Client: The target is the alpha/beta-type small acid-soluble spore protein from Tumebacillus.

Target sequence: MADNNAQRMEKLIETLDEYIAQAKAGMNKNHKQIEDMRTDLTARGFGEALEEIEGVIEITGHHGQALGRLTMAGMVRGELLKILELSK

Starting minibinder: SKEDQRKLLKRQERAMSLIREMMDSYKDEPSPKSKKRKKSLKSILKNIDKSWRLLRISVNSDDDDEDAFDKKVAIMAEN

Predicted structure:
Amino acid sequence: MADNNAQRMEKLIETLDEYIAQAKAGMNKNHKQIEDMRTDLTARGFGEALEEIEGVIEITGHHGQALGRLTMAGMVRGELLKILELSK
Amino acid sequence: SKEDQRKLLKRQERAMSLIREMMDSYKDEPSPKSKKRKKSLKSILKNIDKSWRLLRISVNSDDDDEDAFDKKVAIMAEN
């Protein structure tokens, strides 16, 4: 068998890729429930407020996905550094 | 850029205020639909608030600030 550390690193990279894919999927939203809420809030006079909030949600989602990926990558990198230190 | 991040912080603050007004419009409405709508708004509010807290730390810190990084990790781990 060639290299146990290379195998461990490849598996960790696969785990990171899977986690990144799950983070990109984001929260599982019920589309019908959201549309019902939007319709009711529009009827209550919140139409313009909803447009602003939806814009903020979109931008927040992009920043949140990036920050989540960075934070998780940093945590996994920290675990990899601990593993490497123990292998000295 | 930090300027773009500060603009997003201000938009997030406005959005959270608007969401609180929307939640208040469901005050004292006991129907299951109204409770679900308020719960959906509360979930959105929590998500924006979490992003706001993370972004505020990033705007106020240097890239190599380990204390700021640890604070952001802790916030990301919240339910």
């Amino acid at each position: 068998m060639a290299d146990n550390n290379a195998q461990r690193m490849e598996k960790l990279i696969e785990t990171l890729d899977e986690y990144i894919a799950q983070a990109k999927a984001g929260m599982n939203k019920n589309h019908k429930q959201i549309e019902d809420m939007r319709t009711d809030l529009t009827a209550r006079g919140f139409g313009e407020a909803l447009e602003e909030i939806e814009g903020v949600i979109e931008i927040t989602g992009h920043h949140g996905q990036a920050l989540g990926r960075l934070t998780m990558a940093g945590m996994v990198r920290g675990e990899l550094l601990k593993i490497l230190e123990l292998s000295k | 850029s930090k300027e773009d991040q500060r603009k997003l912080l201000k938009r997030q603050e406005r959005a959270m205020s608007l969401i609180r007004e929307m939640m208040d419009s469901y005050k004292d409405e006991p129907s299951p639909k109204s409770k679900k709508r308020k719960k959906s708004l509360k979930s959105i509010l929590k998500n924006i608030d979490k992003s706001w807290r993370l972004l505020r730390i990033s705007v106020n810190s240097d890239d190599d600030d380990e204390d700021a990084f640890d604070k952001k990790v802790a916030i990301m781990a919240e339910n």

Consultant: All structures and binding effects here are computed predictions, not measurements.

Client: What does K39→A + N47→D + F69→M + D70→E do to the binder?

Consultant: The modelled interface improves, and this mutant becomes the reference, the design that further mutations build on. Position 69 loses its packing against target G74, position 47 still grazes target T60, and positions 39 and 70 have no stable partner. Binder K36 gains a backbone hydrogen bond to target Q33, but the contacts don't clearly explain the improvement.

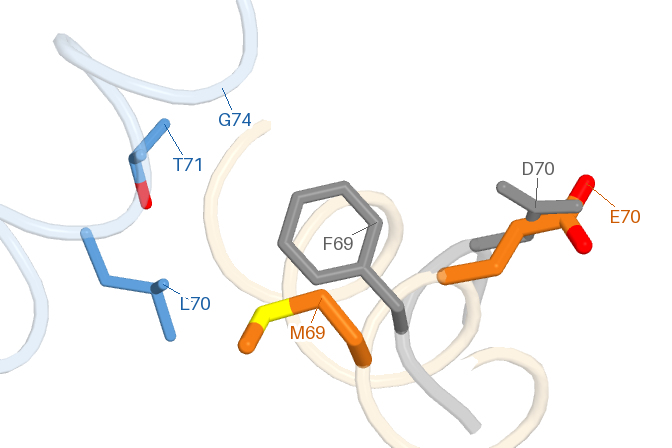
F69→M + D70→E near target L70, T71 and G74, with old side chains gray, new ones orange and target residues blue. Only one of the repeated predictions is pictured each time, with dashes for its possible hydrogen bonds; only those that persist from model to model count as bonds in the text.

Client: And Y26→N + R37→K?

Consultant: It underperforms badly in silico, with no reliable bound pose. In the reference, Y26 hydrogen-bonds to target D40 and rests against target L41 and R44, while R37 forms salt bridges with target D36 and D40. Lysine keeps the charge, so losing the aromatic ring seems the likelier cause.

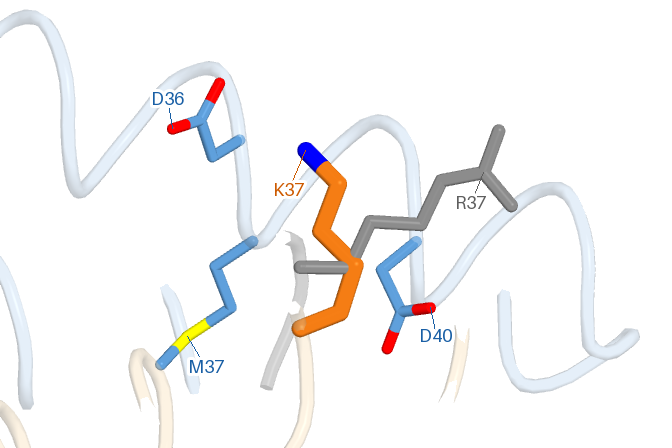
R37→K beside target D36, M37 and D40.

Client: What about R11→T + S34→Q + S40→N + S51→A?

Consultant: Binding is predicted to weaken sharply. Short, neutral threonine loses R11's salt bridge to target E52 and most of its contact with target V56. N40 trades a hydrogen bond to target Q33 for packing against target I34, while Q34 and A51 make only glancing contact. The lost polar pairings may be responsible.

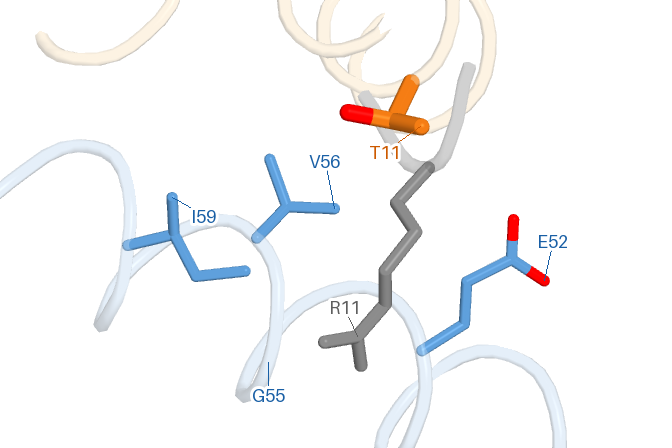
R11→T with target E52, G55, V56 and I59.

Client: How does S25→Y + E29→D + R37→Y + M76→N fare?

Consultant: The modelled interface deteriorates severely, and the binder's placement becomes uncertain. S25 and E29 normally hold target R44 through a backbone hydrogen bond and a salt bridge, R37 pairs with target D36 and D40, and M76 covers target L67, G68 and T71. With all these disturbed together, no single mutation takes the blame.

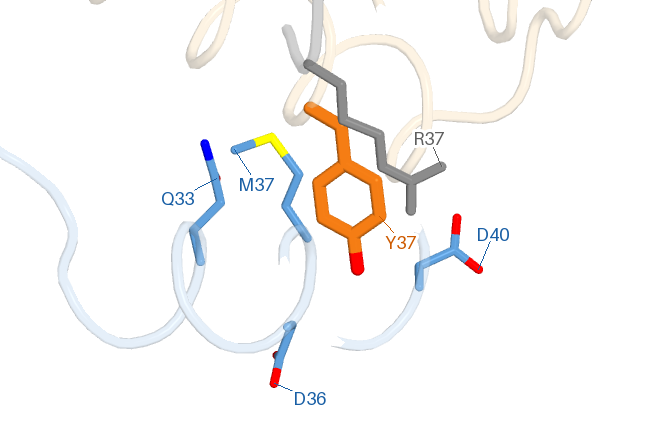
R37→Y near target Q33, D36, M37 and D40.

Client: And Q12→R + R14→K + K36→R + L54→P?

Consultant: Predicted binding is much weaker. K14 and R36 lie against target E52 and Q33, but position 12 loses its hydrogen bond to target T60, and position 54 leaves target L67. Proline, lacking a backbone NH, may also distort the binder's second helix.

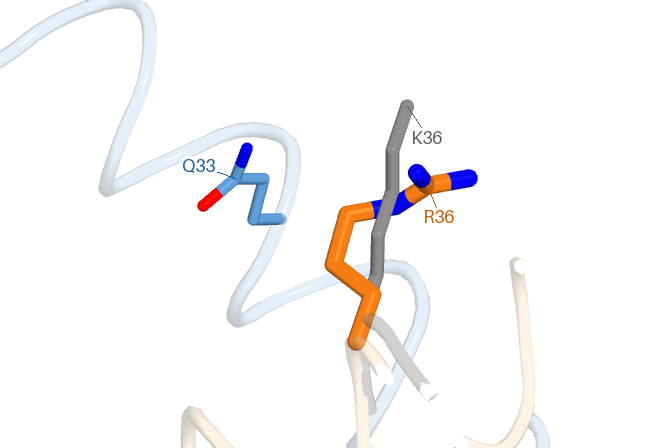
K36→R beside target Q33.

Client: What does L55→T do?

Consultant: It makes little difference in silico, so the reference stays. Leucine's contact with target H63 gives way to a faint one with target L67, suggesting that this leucine contributes little.

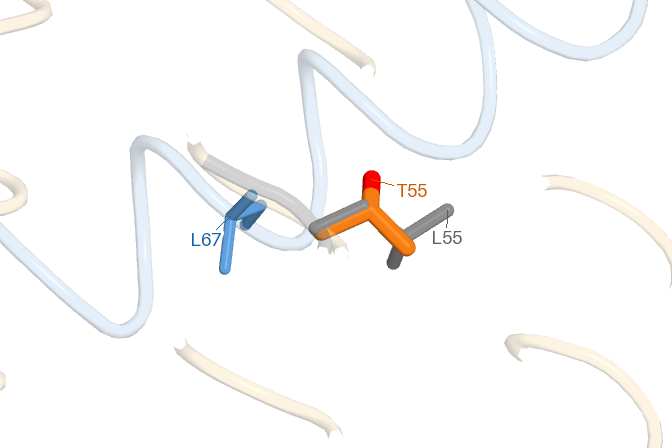
L55→T near target L67, with the old binder overlaid on the new pose.

Client: How about Q12→Y + Y26→D?

Consultant: This mutant greatly underperforms in silico and has no dependable pose. It replaces the side chains that hydrogen-bond to target T60 and D40. Aspartate also removes the ring and would put a negative charge beside target D40, plausibly repelling it.

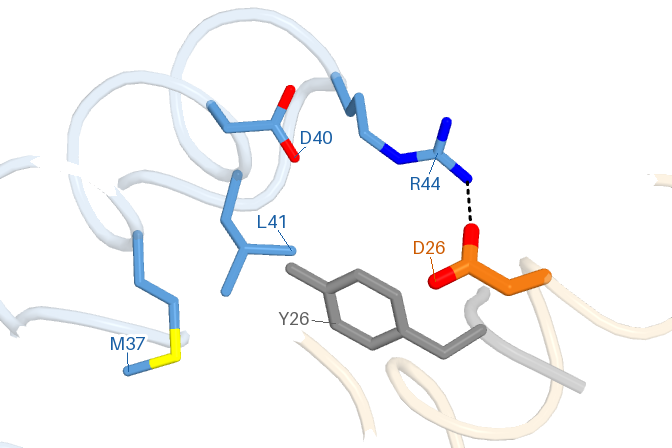
Y26→D with target M37, D40, L41 and R44.

Client: And M76→F?

Consultant: Predicted binding is essentially unchanged, and the reference keeps methionine. Of target L67, G68 and T71, phenylalanine retains only G68, so the broader coverage seems dispensable.

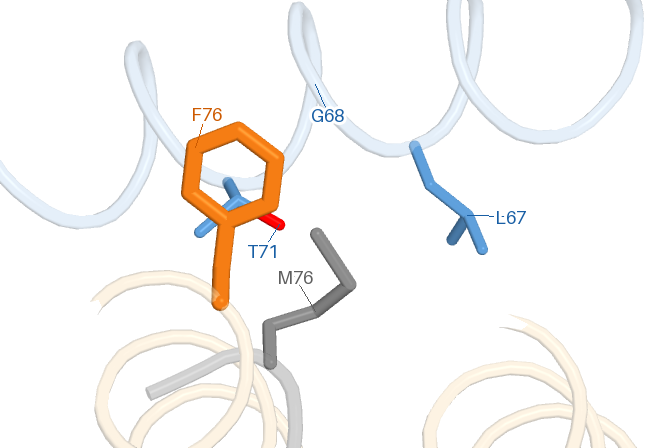
M76→F beside target L67, G68 and T71.

Client: What happens with L8→F?

Consultant: The modelled interface holds level, so L8 stays. Leucine meets target I59, while the larger ring also reaches target V56, T60 and H63. The extra contact brings no evident benefit.

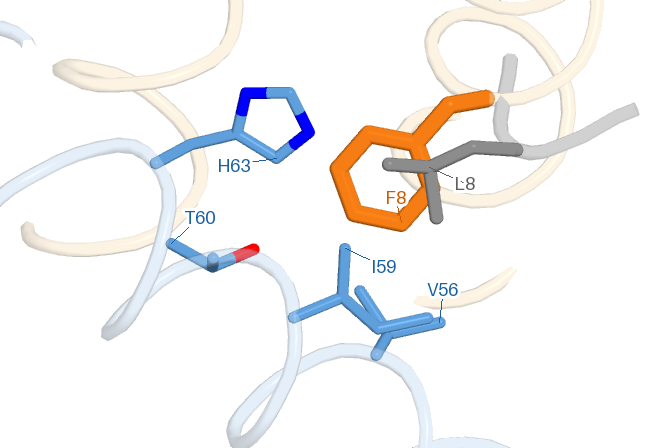
L8→F with target V56, I59, T60 and H63.

Client: And Q12→N + E21→Q + S34→N + K36→R?

Consultant: It is predicted to weaken binding. N12, a carbon shorter than glutamine, loses the hydrogen bond to target T60, perhaps for lack of reach. Binder positions 36 and 40 also lose hydrogen bonds to target Q33, while Q21 and N34 only skim the target.

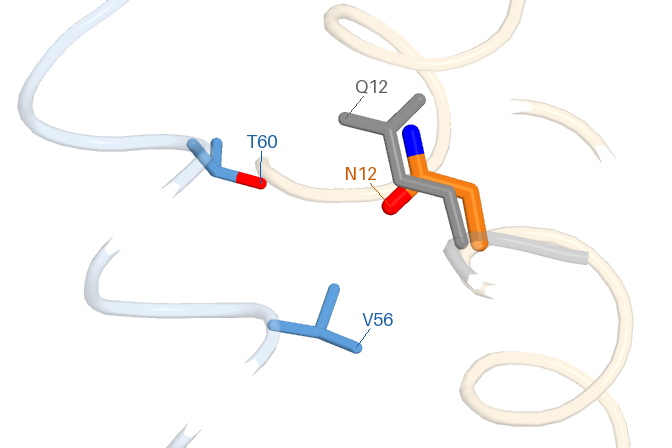
Q12→N near target V56 and T60.

Client: What about S25→P + L55→Q?

Consultant: The modelled interface deteriorates drastically, leaving no trustworthy pose. In the reference, S25 has a backbone hydrogen bond to target R44 and sits against target F46, while L55 meets target H63. Since position 55 tolerates threonine, proline disrupting the first helix is the stronger suspect.

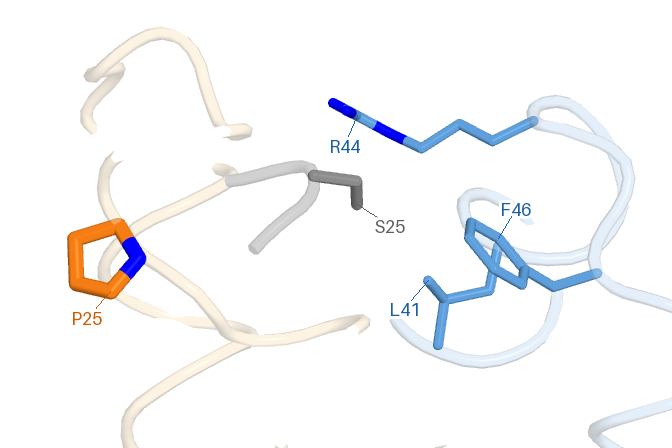
S25→P near target L41, R44 and F46, with the mutant overlaid on the reference pose.

Client: How does R37→N + I44→L do?

Consultant: It outperforms the reference in silico and replaces it. L44 keeps contact with target I57 and adds target N30 and I34. N37 stays against target M37, giving up the salt bridges to target D36 and D40 but removing a positive charge near target R44. Better packing, less repulsion or both could explain the gain.

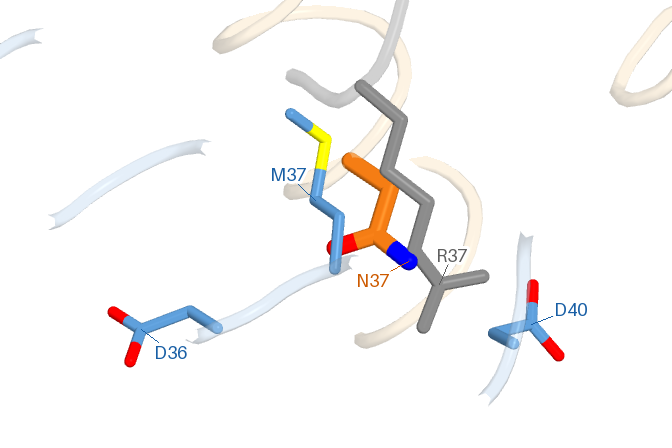
R37→N beside target D36, M37 and D40.

Client: And I19→V + L41→P?

Consultant: Expected binding falls steeply, and no convincing pose emerges. Binder I19 and L41 normally contact target I53 and M37, respectively. Valine trims a hydrophobic side chain, and proline probably disrupts the second helix, though their effects aren't separated.

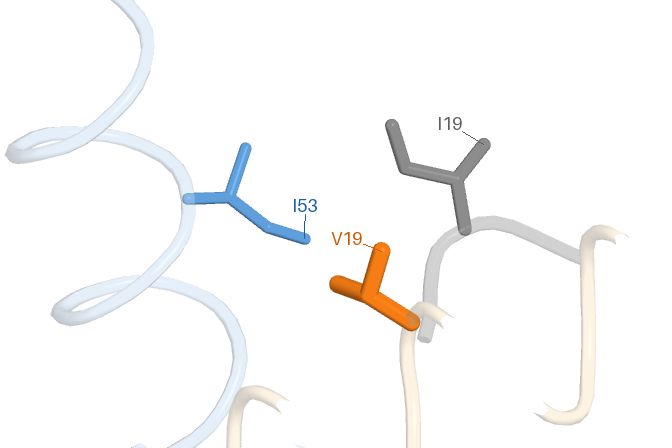
I19→V near target I53, with the mutant overlaid on the reference pose.

Client: What does S25→V do?

Consultant: It underperforms in silico. Valine touches target R44 and F46, but the backbone hydrogen bond disappears, and neighbouring binder residues E21, M22 and Y26 each lose some packing. Despite gains elsewhere, a branched side chain seems to fit here less well than small serine.

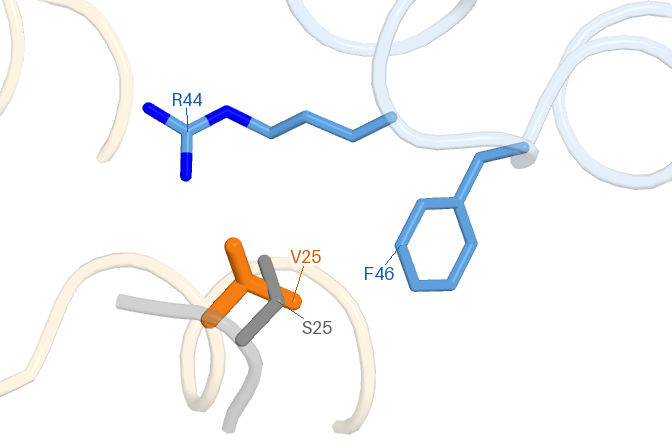
S25→V beside target R44 and F46.

Client: And L8→K + K50→E?

Consultant: A large loss of binding is predicted. K8 keeps contact with target I59 but not H63, and position 50 loses its light touch on target Y19. Binder R11's salt bridge to target E52 and Q12's hydrogen bond to target T60 also vanish. A charge beside hydrophobic target I59 may unsettle this stretch, although E50 could contribute.

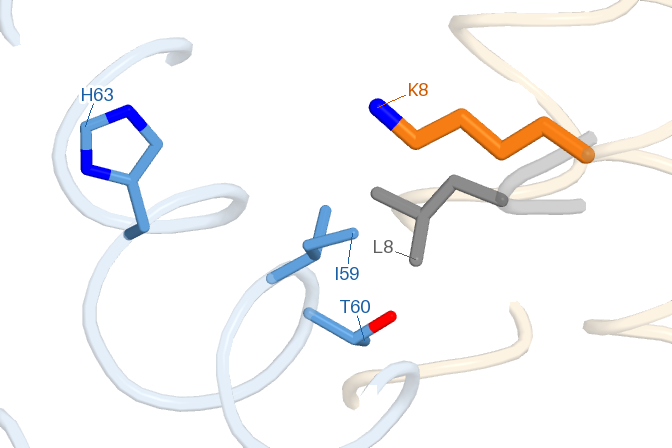
L8→K with target I59, T60 and H63.

Client: How about K72→M?

Consultant: It is predicted to strengthen binding and becomes the reference. Lysine only brushes target L67, whereas methionine settles against it, probably because a flexible, uncharged chain suits that leucine. Binder Q5 gains a hydrogen bond to target H63 and binder V73 reaches target L12, though binder L54 and M76 shed some packing.

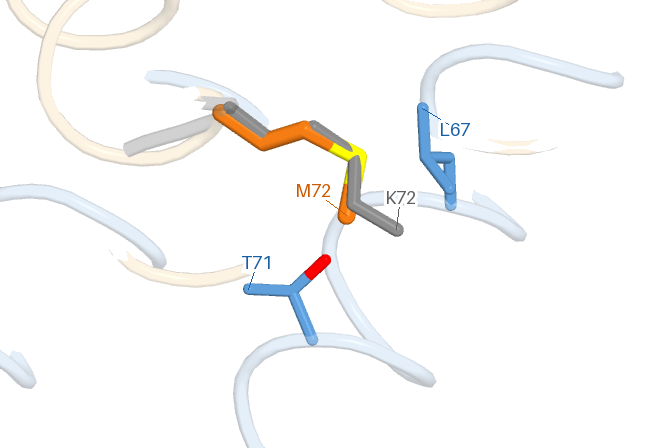
K72→M near target L67 and T71.

Client: And E66→Q?

Consultant: It ties in silico, so the reference keeps E66. A marginal contact with target K82 shifts to equally marginal ones with target G74, M75 and G78, suggesting that this charge matters little.

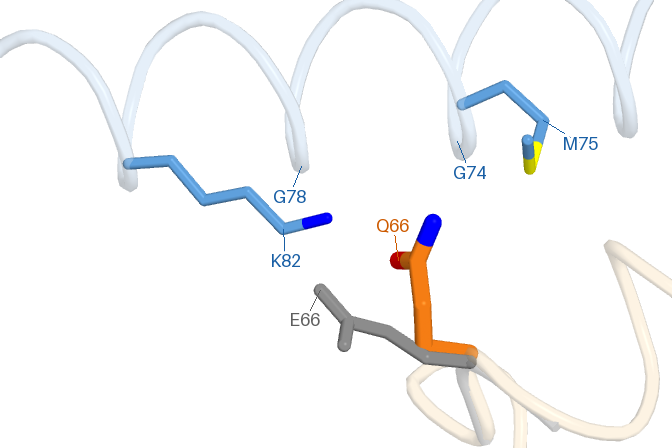
E66→Q with target G74, M75, G78 and K82.

Client: What about D4→E + L44→I + D47→N + M69→F?

Consultant: The modelled interface deteriorates greatly. I44 keeps target I57 but loses target N30 and I34. In the current reference, D47 has a salt bridge to target K29 and a hydrogen bond to target N30, and neutral N47 makes neither. F69 exchanges target M75 for T71, and position 4 remains unengaged. The losses at 44 and 47 offer the likeliest explanation.

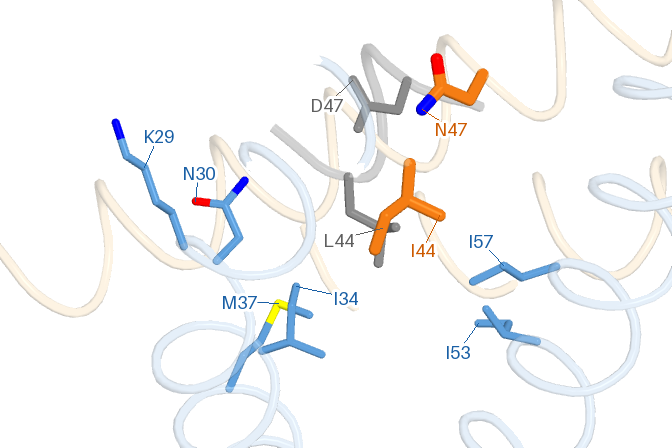
L44→I + D47→N near target K29, N30, I34, M37, I53 and I57.

Client: Which design is best overall?

Consultant: The one carrying R37→N + K39→A + I44→L + N47→D + F69→M + D70→E + K72→M. It far outperforms the start in silico, with a confidently modelled interface.

Final sequence: SKEDQRKLLKRQERAMSLIREMMDSYKDEPSPKSKKNKASLKSLLKDIDKSWRLLRISVNSDDDDEDAMEKMVAIMAEN

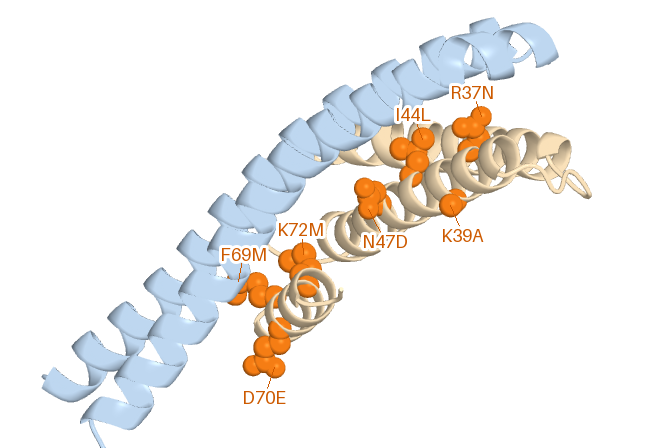
The final complex, with the target pale blue, the binder pale orange and side chains that differ from the start as orange spheres.

Client: What does this target want from a binder?

Consultant: The predictions favor hydrophobic packing bordered by specific polar partners. On the binder's first helix, nonpolar L8, A15, L18, I19 and M22 cover a target surface that includes F46, A49, I53, V56 and I59. Around them, the favored arrangement pairs positive R11 with target E52, the amide of Q12 with target T60, aromatic Y26 with target D40 and L41, and small S25 and acidic E29 with target R44.

On the second helix, the predictions favor neutral N37 together with L44, which reaches target I34 and I57, and acidic D47 facing target K29. On the third, they favor methionine at 72 against target L67.

They argue against helical prolines, valine at 25, lysine at 8, and replacing R11, Q12 or Y26, though only the valine is tested alone. Phenylalanine at 8 or 76 brings no predicted advantage.